Biochemist: The site has a tryptophan on one of its helices, a broad aromatic surface among charged neighbours. It belongs to a DUF4332 domain-containing protein from Verrucomicrobiaceae, and the binder is a nanobody, numbered sequentially rather than by an antibody scheme.

Target: MQTESLHHIPGITRSQAGLLEASGVKSTEDLAKNHPEKLLRWMTEVNADQRIVRRLPDLNQVAQWINEARSLQPA

Starting nanobody: QVQLVESGGGLVQAGGSLRLSCAASGFTSRIRVTHWYRQAPGKEREWVAAILIRTGFTHYADSVKGRFTISRDNAKNTVYLQMNSLKPEDTAVYYCNVWPRVGDGVYGSYWGQGTQVTVSA

A model of the two together, with the target as the first chain:
Amino acid sequence: MQTESLHHIPGITRSQAGLLEASGVKSTEDLAKNHPEKLLRWMTEVNADQRIVRRLPDLNQVAQWINEARSLQPA
Amino acid sequence: QVQLVESGGGLVQAGGSLRLSCAASGFTSRIRVTHWYRQAPGKEREWVAAILIRTGFTHYADSVKGRFTISRDNAKNTVYLQMNSLKPEDTAVYYCNVWPRVGDGVYGSYWGQGTQVTVSA
């Protein structure tokens, strides 16, 4: 089952979802296409400029979100 | 008042090049991030590339890395997408999405109307 909303990924706070959106990740499909280290590096640059969250997610959190998003995509 | 105008789309043969422009006007806040997205017929909208306007830092989707270059001209409030080595799978409507400065924890973005890119085999 495919969803477009990030709220289907457990553990993503509202401000983290905002940072993901500002980073170009607007859906679980978008998130599933990412690599954890590359995405976190990009989100770090976006947040340094936009200051959307007070604390960045760590690499393990981002990896978990991506894995969850991949599990939501059709086979 | 606020306007985003994409331009530069068209019909091109595979292997060809196009340069897309996203011209912004009417913003009272400085634009911070500009993204390009694309949507092919029958598919979900897909992120392509982004640039941080202040620093010029860029980020690309794997599918376009090495072929597409995003750049900016801050004097013209315009962001470009140079698309080289175009393939039929690059056929889509291309949209710019801009993020102005967020005041005190508020954020939001603006979309252009899109420009059609068609790449024939």

Structural biologist: That is the target's Trp42, which the binder's CDR2 covers with Ala50, Leu52, Phe57 and His59. Every structure and verdict here is computed, not measured. Each candidate is compared with the reference, meaning the best design so far.

Biochemist: The first substitution is Thr55 to Ser, at a CDR2 position with no lasting target contact. Does it help or harm binding?

Structural biologist: Neither, really, in the prediction, so the reference stays. Serine makes no contact either, and the loss of a salt bridge from binder Arg54 to target Asp49 has no evident cost.

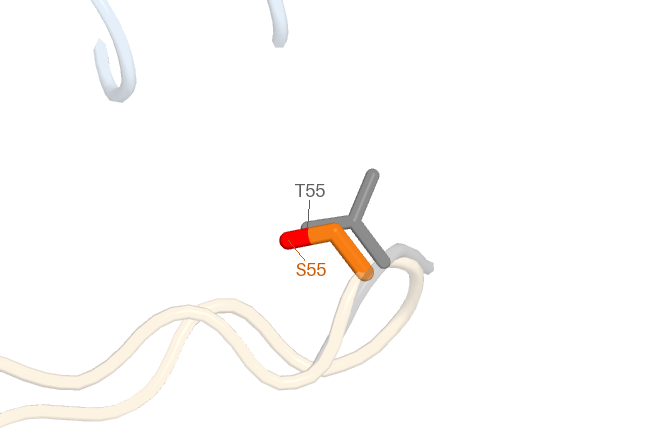
Thr55 to Ser, with no target residue near enough to draw; close-ups show old side chains in gray, new ones in orange and target residues in blue. Only one of the repeated predictions is pictured each time, with dashes for its possible hydrogen bonds; some don't hold up in repeat predictions, and the text doesn't count them.

Biochemist: Binder Leu52 rests against the target's Trp42, Glu45 and Val46. Suppose it becomes Asn. Would that be an upgrade?

Structural biologist: No, a large predicted downgrade, and the complex cannot be modelled reliably. Asparagine is near leucine in size, but its polar amide probably suits this greasy patch poorly.

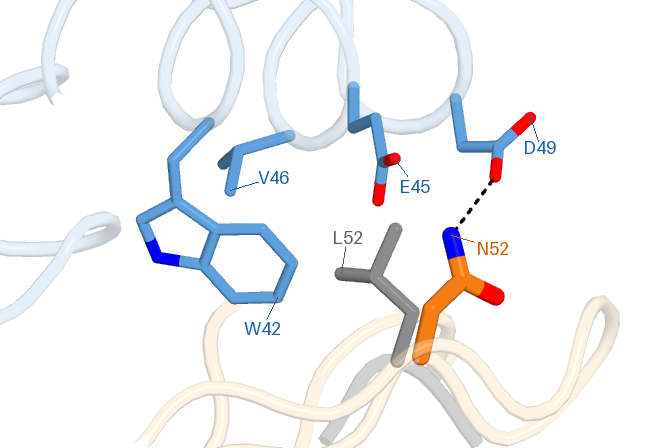
Leu52 to Asn, with target Trp42, Glu45, Val46 and Asp49.

Biochemist: In CDR1, Val33 only grazes the target's Ala22 and Gln50. Should I expect Val33 to Ile to boost binding?

Structural biologist: Yes, a large boost is predicted, and this becomes the reference. Isoleucine settles against both residues, although binder Tyr107 loses touch with target Gly18. The extra carbon probably fills a gap while preserving valine's branching near the backbone.

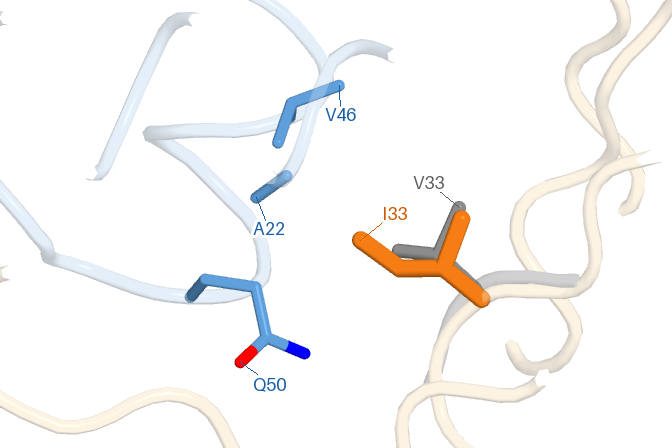
Val33 to Ile, with target Ala22, Val46 and Gln50.

Biochemist: Gly56 in CDR2 has no regular partner on the target. Would Gly56 to Ser hurt the binder's grip?

Structural biologist: No, predicted binding holds steady. Serine also stays clear of the target, and the substitution is not kept.

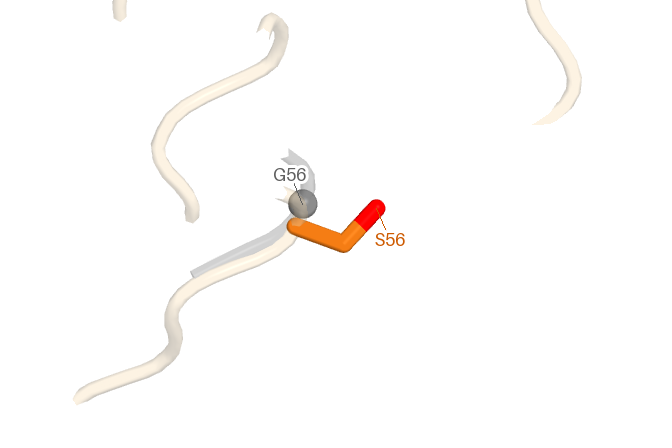
Gly56 to Ser, with no target residue near enough to draw.

Biochemist: Now Thr55 to Ser comes with Pro100 to Tyr in CDR3. Neither original residue makes a steady target contact. Which way does affinity shift?

Structural biologist: Upward, by prediction, and both substitutions enter the reference. Neither new residue holds on to the target, but contacts move elsewhere. The binder's framework Arg45 gains a salt bridge to target Asp30 and a backbone hydrogen bond to target Lys33. Binder Leu52 trades target Val46 for Asp49, while binder Ile33 and Trp47 lose target Gln50 and Gly24, respectively. Replacing a rigid proline might reshape CDR3, but that is conjecture, and the credit belongs to the pair.

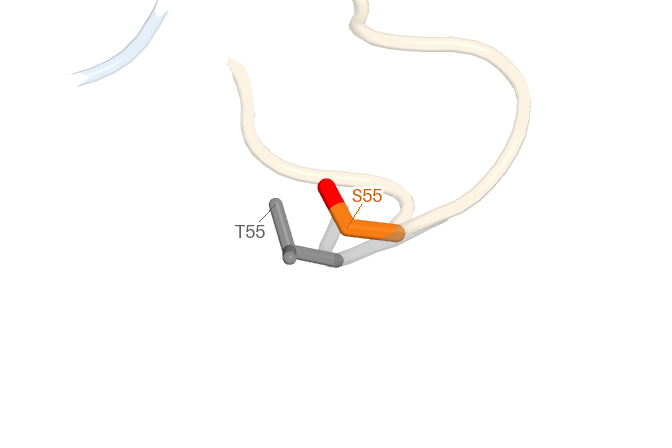
Thr55 to Ser, with no target residue close enough to show.

Biochemist: Binder Ile33 now leans on target Ala22. What is the net effect of changing the reference from Ile33 to Leu?

Structural biologist: A net loss in predicted binding. Leucine contacts target Trp42 instead, and binder Tyr37 loses its packing and hydrogen bond with target Gly24. The two side chains are isomers, so the position of the branch seems to matter.

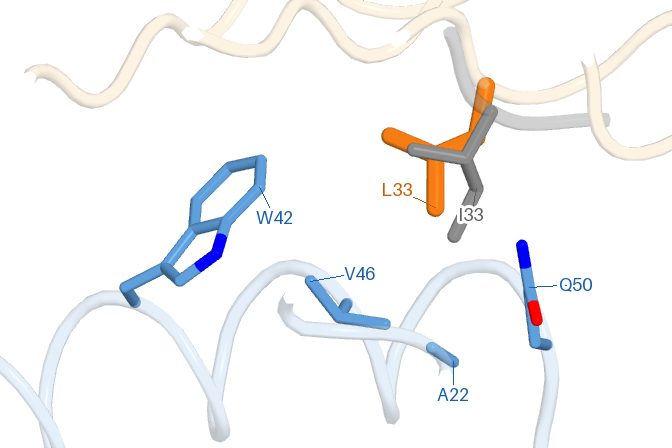
Ile33 to Leu, with target Ala22, Trp42, Val46 and Gln50.

Biochemist: Take Arg32 to Leu with Leu52 to Ala. The CDR1 arginine lies against target Gln50, and the CDR2 leucine against target Trp42 and Asp49. Help or harm?

Structural biologist: Harm, and a great deal in the prediction. Binder Leu32 still reaches Gln50, but Ala52 hardly brushes Trp42, and binder Arg45 and Asn97 lose hydrogen bonds. I suspect alanine leaves a hollow, though this pair cannot separate the two effects.

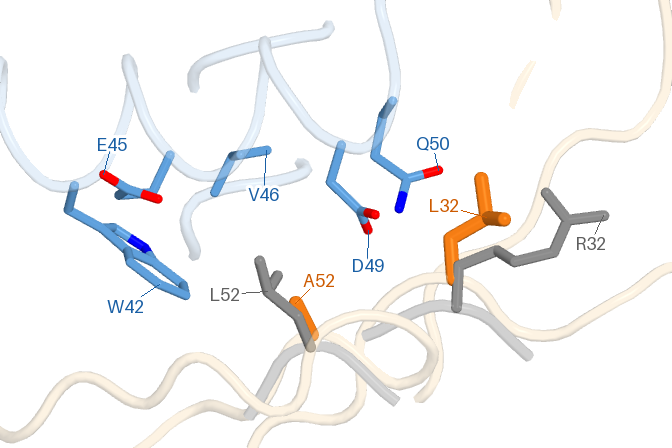
Leu52 to Ala and Arg32 to Leu, with target Trp42, Glu45, Val46, Asp49 and Gln50.

Biochemist: Suppose we swap Arg32 to Ala and Arg101 to Asn. Both meet target Gln50, the CDR3 Arg101 through hydrogen bonds that include one to its backbone. An upgrade?

Structural biologist: No, more of a wash in the model, so neither is kept. Binder Ala32 still touches Gln50, and Asn101 hydrogen-bonds to it without the backbone link. Binder Arg45 also loses target Asp30 and Lys33, which suggests those contacts are dispensable here.

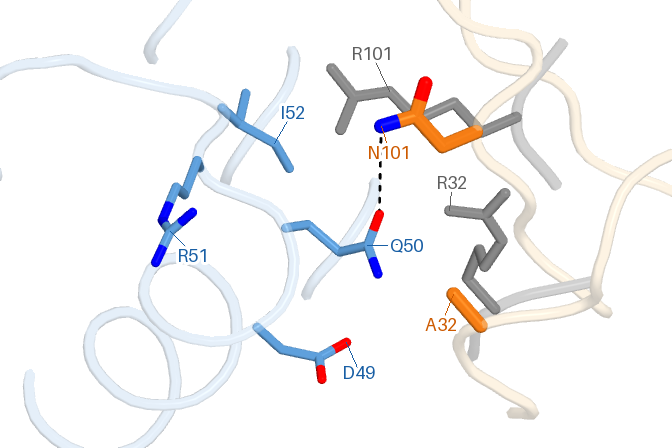
Arg101 to Asn and Arg32 to Ala, with target Asp49, Gln50, Arg51 and Ile52.

Biochemist: Should I expect a boost from Arg32 to Tyr with Phe57 to Arg? Besides the Arg32 contact with target Gln50, that involves a ring lying on target Trp42 and Glu45.

Structural biologist: No, expect a decline in computed binding. Binder Tyr32 keeps Gln50. Arg57 forms a salt bridge with Glu45 but leaves Trp42, and binder Ile33 slips off target Ala22. The charge pair may not repay the lost aromatic packing, though the tyrosine could share the blame.

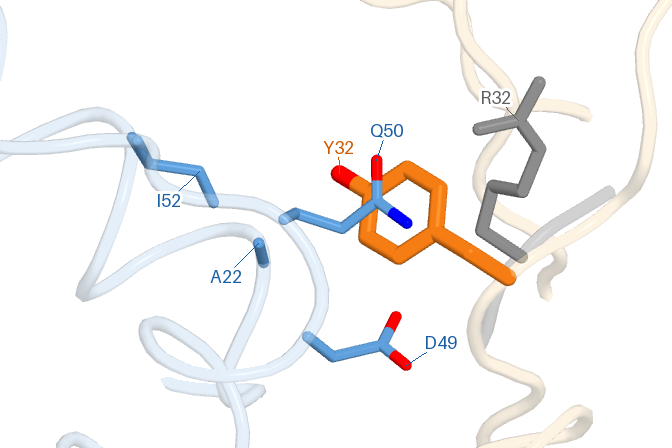
Arg32 to Tyr, with target Ala22, Asp49, Gln50 and Ile52.

Biochemist: Binder Ile33 touches target Ala22, and binder Ala50 touches target Trp42. Would Ile33 to Trp with Ala50 to Thr hurt the grip?

Structural biologist: Yes, predicted binding weakens severely, with no trustworthy arrangement of the complex. Both substitutions add bulk at existing contacts, so crowding is plausible, but I cannot assign it to either.

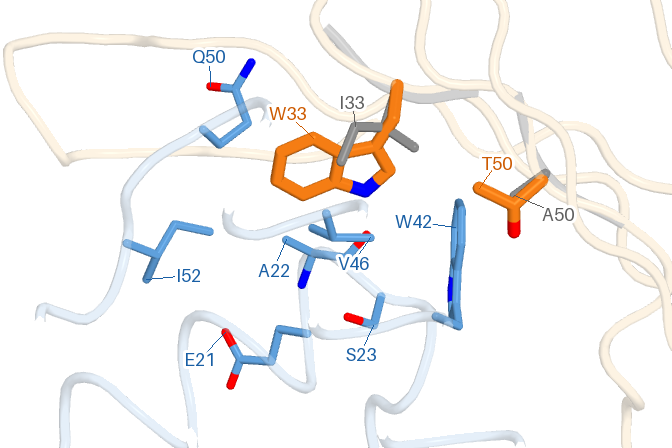
Ile33 to Trp and Ala50 to Thr, laid onto the reference pose, with target residues including Ala22, Trp42, Val46 and Gln50.

Biochemist: Predict the direction for Leu52 to Phe, where the leucine contacts target Trp42 and Asp49.

Structural biologist: Sharply downward in predicted affinity, and again there is no dependable model of the complex. Phenylalanine is hydrophobic too, so greasiness alone seems insufficient. Its rigid ring probably doesn't fit the space leucine occupies.

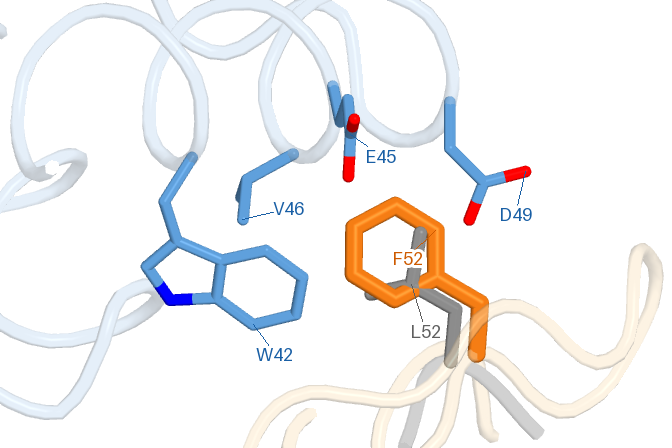
Leu52 to Phe, with target Trp42, Glu45, Val46 and Asp49.

Biochemist: And the net effect of Leu52 to Phe together with Phe57 to Tyr? Both originals sit on target Trp42, the leucine also reaching Asp49 and the phenylalanine Glu45.

Structural biologist: A large predicted loss, with the binder's placement uncertain. Phe52 does that alone, so we learn only that Tyr57 doesn't rescue it.

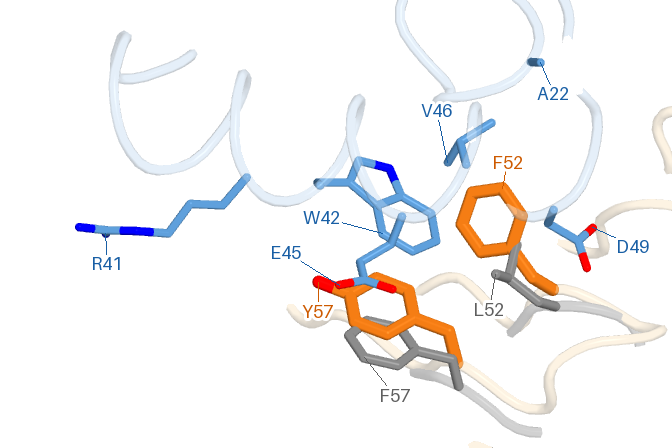
Leu52 to Phe and Phe57 to Tyr, laid onto the reference pose, with target residues including Trp42, Glu45, Val46 and Asp49.

Biochemist: Next is Arg32 to Lys, beside target Gln50, with Asn97 to Asp, where the CDR3 asparagine hydrogen-bonds to target Lys26. Tell me whether that helps or harms.

Structural biologist: Neither, as modelled, and the reference stands. Binder Lys32 keeps the Gln50 contact, and Asp97 makes a salt bridge with Lys26, while binder Tyr37 loses its contact with that lysine. The cost of stripping water from the charges may offset their attraction.

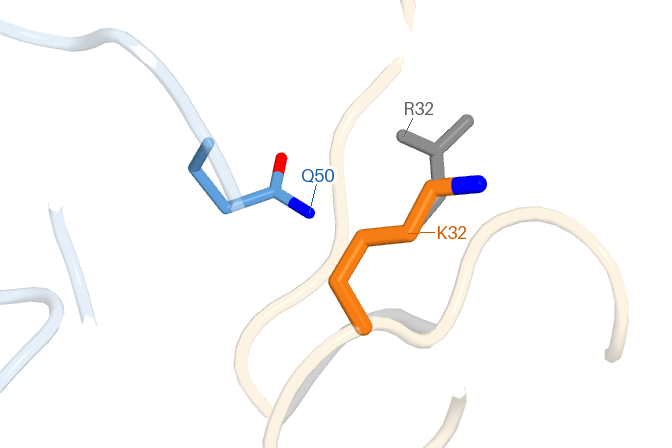
Arg32 to Lys, with target Gln50.

Biochemist: Suppose Arg32 to Gln comes alone, at that same contact with target Gln50. Is it an upgrade?

Structural biologist: No, the prediction is about level, so Arg32 stays. Glutamine keeps the contact and adds a hydrogen bond to Gln50, while binder Ser109 loses one to target Lys26. Positive charge appears unnecessary at this position.

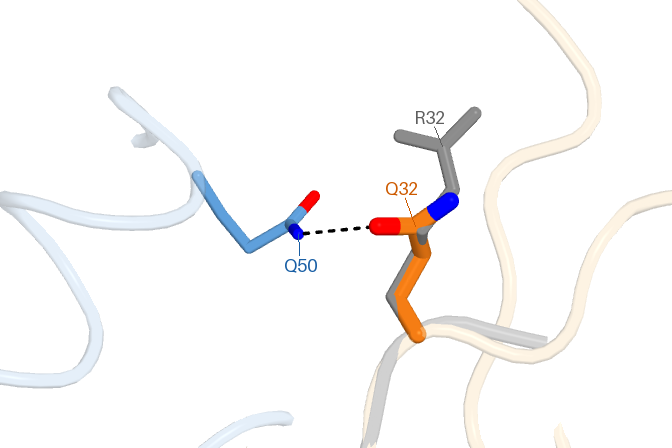
Arg32 to Gln, with target Gln50.

Biochemist: Should I expect a boost from Arg32 to Leu with Phe57 to Lys? The arginine meets target Gln50, and the ring meets target Trp42 and Glu45.

Structural biologist: No, a decline is predicted. Binder Leu32 retains Gln50, while Lys57 pairs with Glu45 and gives up Trp42, just as arginine did. The repetition points to the missing ring, although both candidates also change binder position 32.

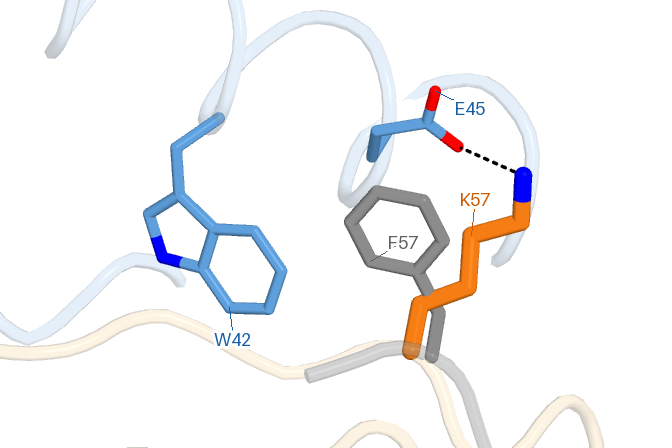
Phe57 to Lys, with target Trp42 and Glu45.

Biochemist: Would Ile33 to Tyr with Leu52 to Asn hurt the grip? Those replace the contacts with target Ala22 and with target Trp42 and Asp49.

Structural biologist: Yes, it is predicted to weaken greatly, and no credible complex emerges. Asn52 alone is already very damaging in the starting design's prediction, so the tyrosine's share is unknown.

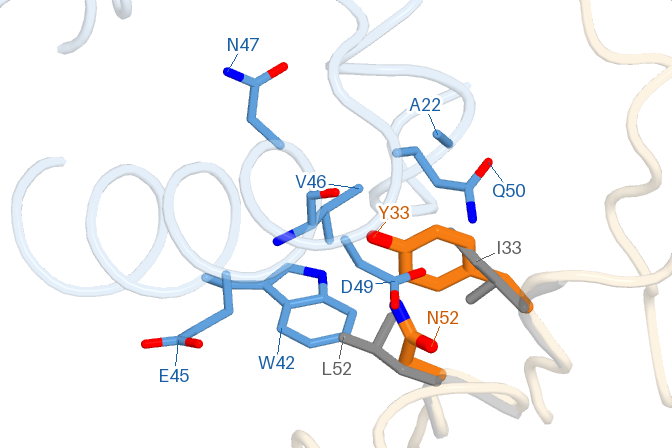
Ile33 to Tyr and Leu52 to Asn, laid onto the reference pose, with target residues including Ala22, Trp42, Val46 and Gln50.

Biochemist: Which design comes out best overall?

Structural biologist: The one carrying Val33 to Ile, Thr55 to Ser and Pro100 to Tyr. Its predicted binding is far better than the start's, and its interface is modelled with confidence.

Final nanobody: QVQLVESGGGLVQAGGSLRLSCAASGFTSRIRITHWYRQAPGKEREWVAAILIRSGFTHYADSVKGRFTISRDNAKNTVYLQMNSLKPEDTAVYYCNVWYRVGDGVYGSYWGQGTQVTVSA

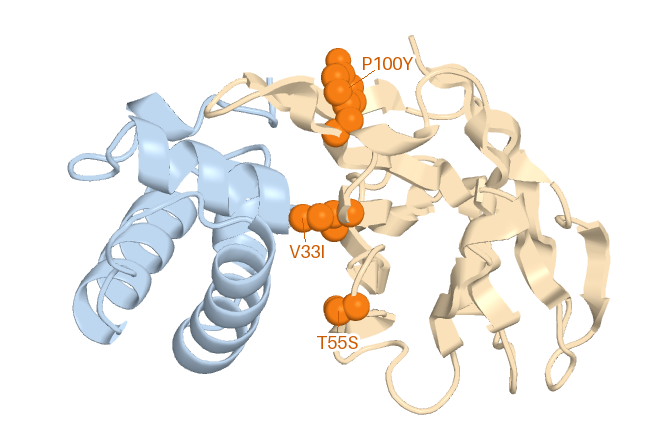
The final complex, with the target in pale blue, the binder in pale orange and side chains that differ from the start as orange spheres.

Biochemist: So what does this target want from a binder?

Structural biologist: The predictions favor closely fitted hydrophobic side chains around its Trp42 and Ala22. On the binder, that means leucine at 52, isoleucine rather than valine or leucine at 33, and probably an aromatic ring at 57, with Ala50 and His59 completing the cover over Trp42. Ser55 and Tyr100 are favored together, apparently indirectly.

Polar contacts surround that core. Binder His35 and Tyr37 hydrogen-bond to the target backbone at Ala22 and Gly24. Binder Asp62 pairs with target Lys38, Asn97 and Ser109 engage target Lys26, and Arg101 engages target Gln50, though none is tested alone. Binder position 32 looks permissive.

The predictions argue against polar, tiny or aromatic replacements at binder position 52 and, less certainly, against large rings at 33. They also discourage trading the binder's Phe57 contact with target Trp42 for a salt bridge to target Glu45.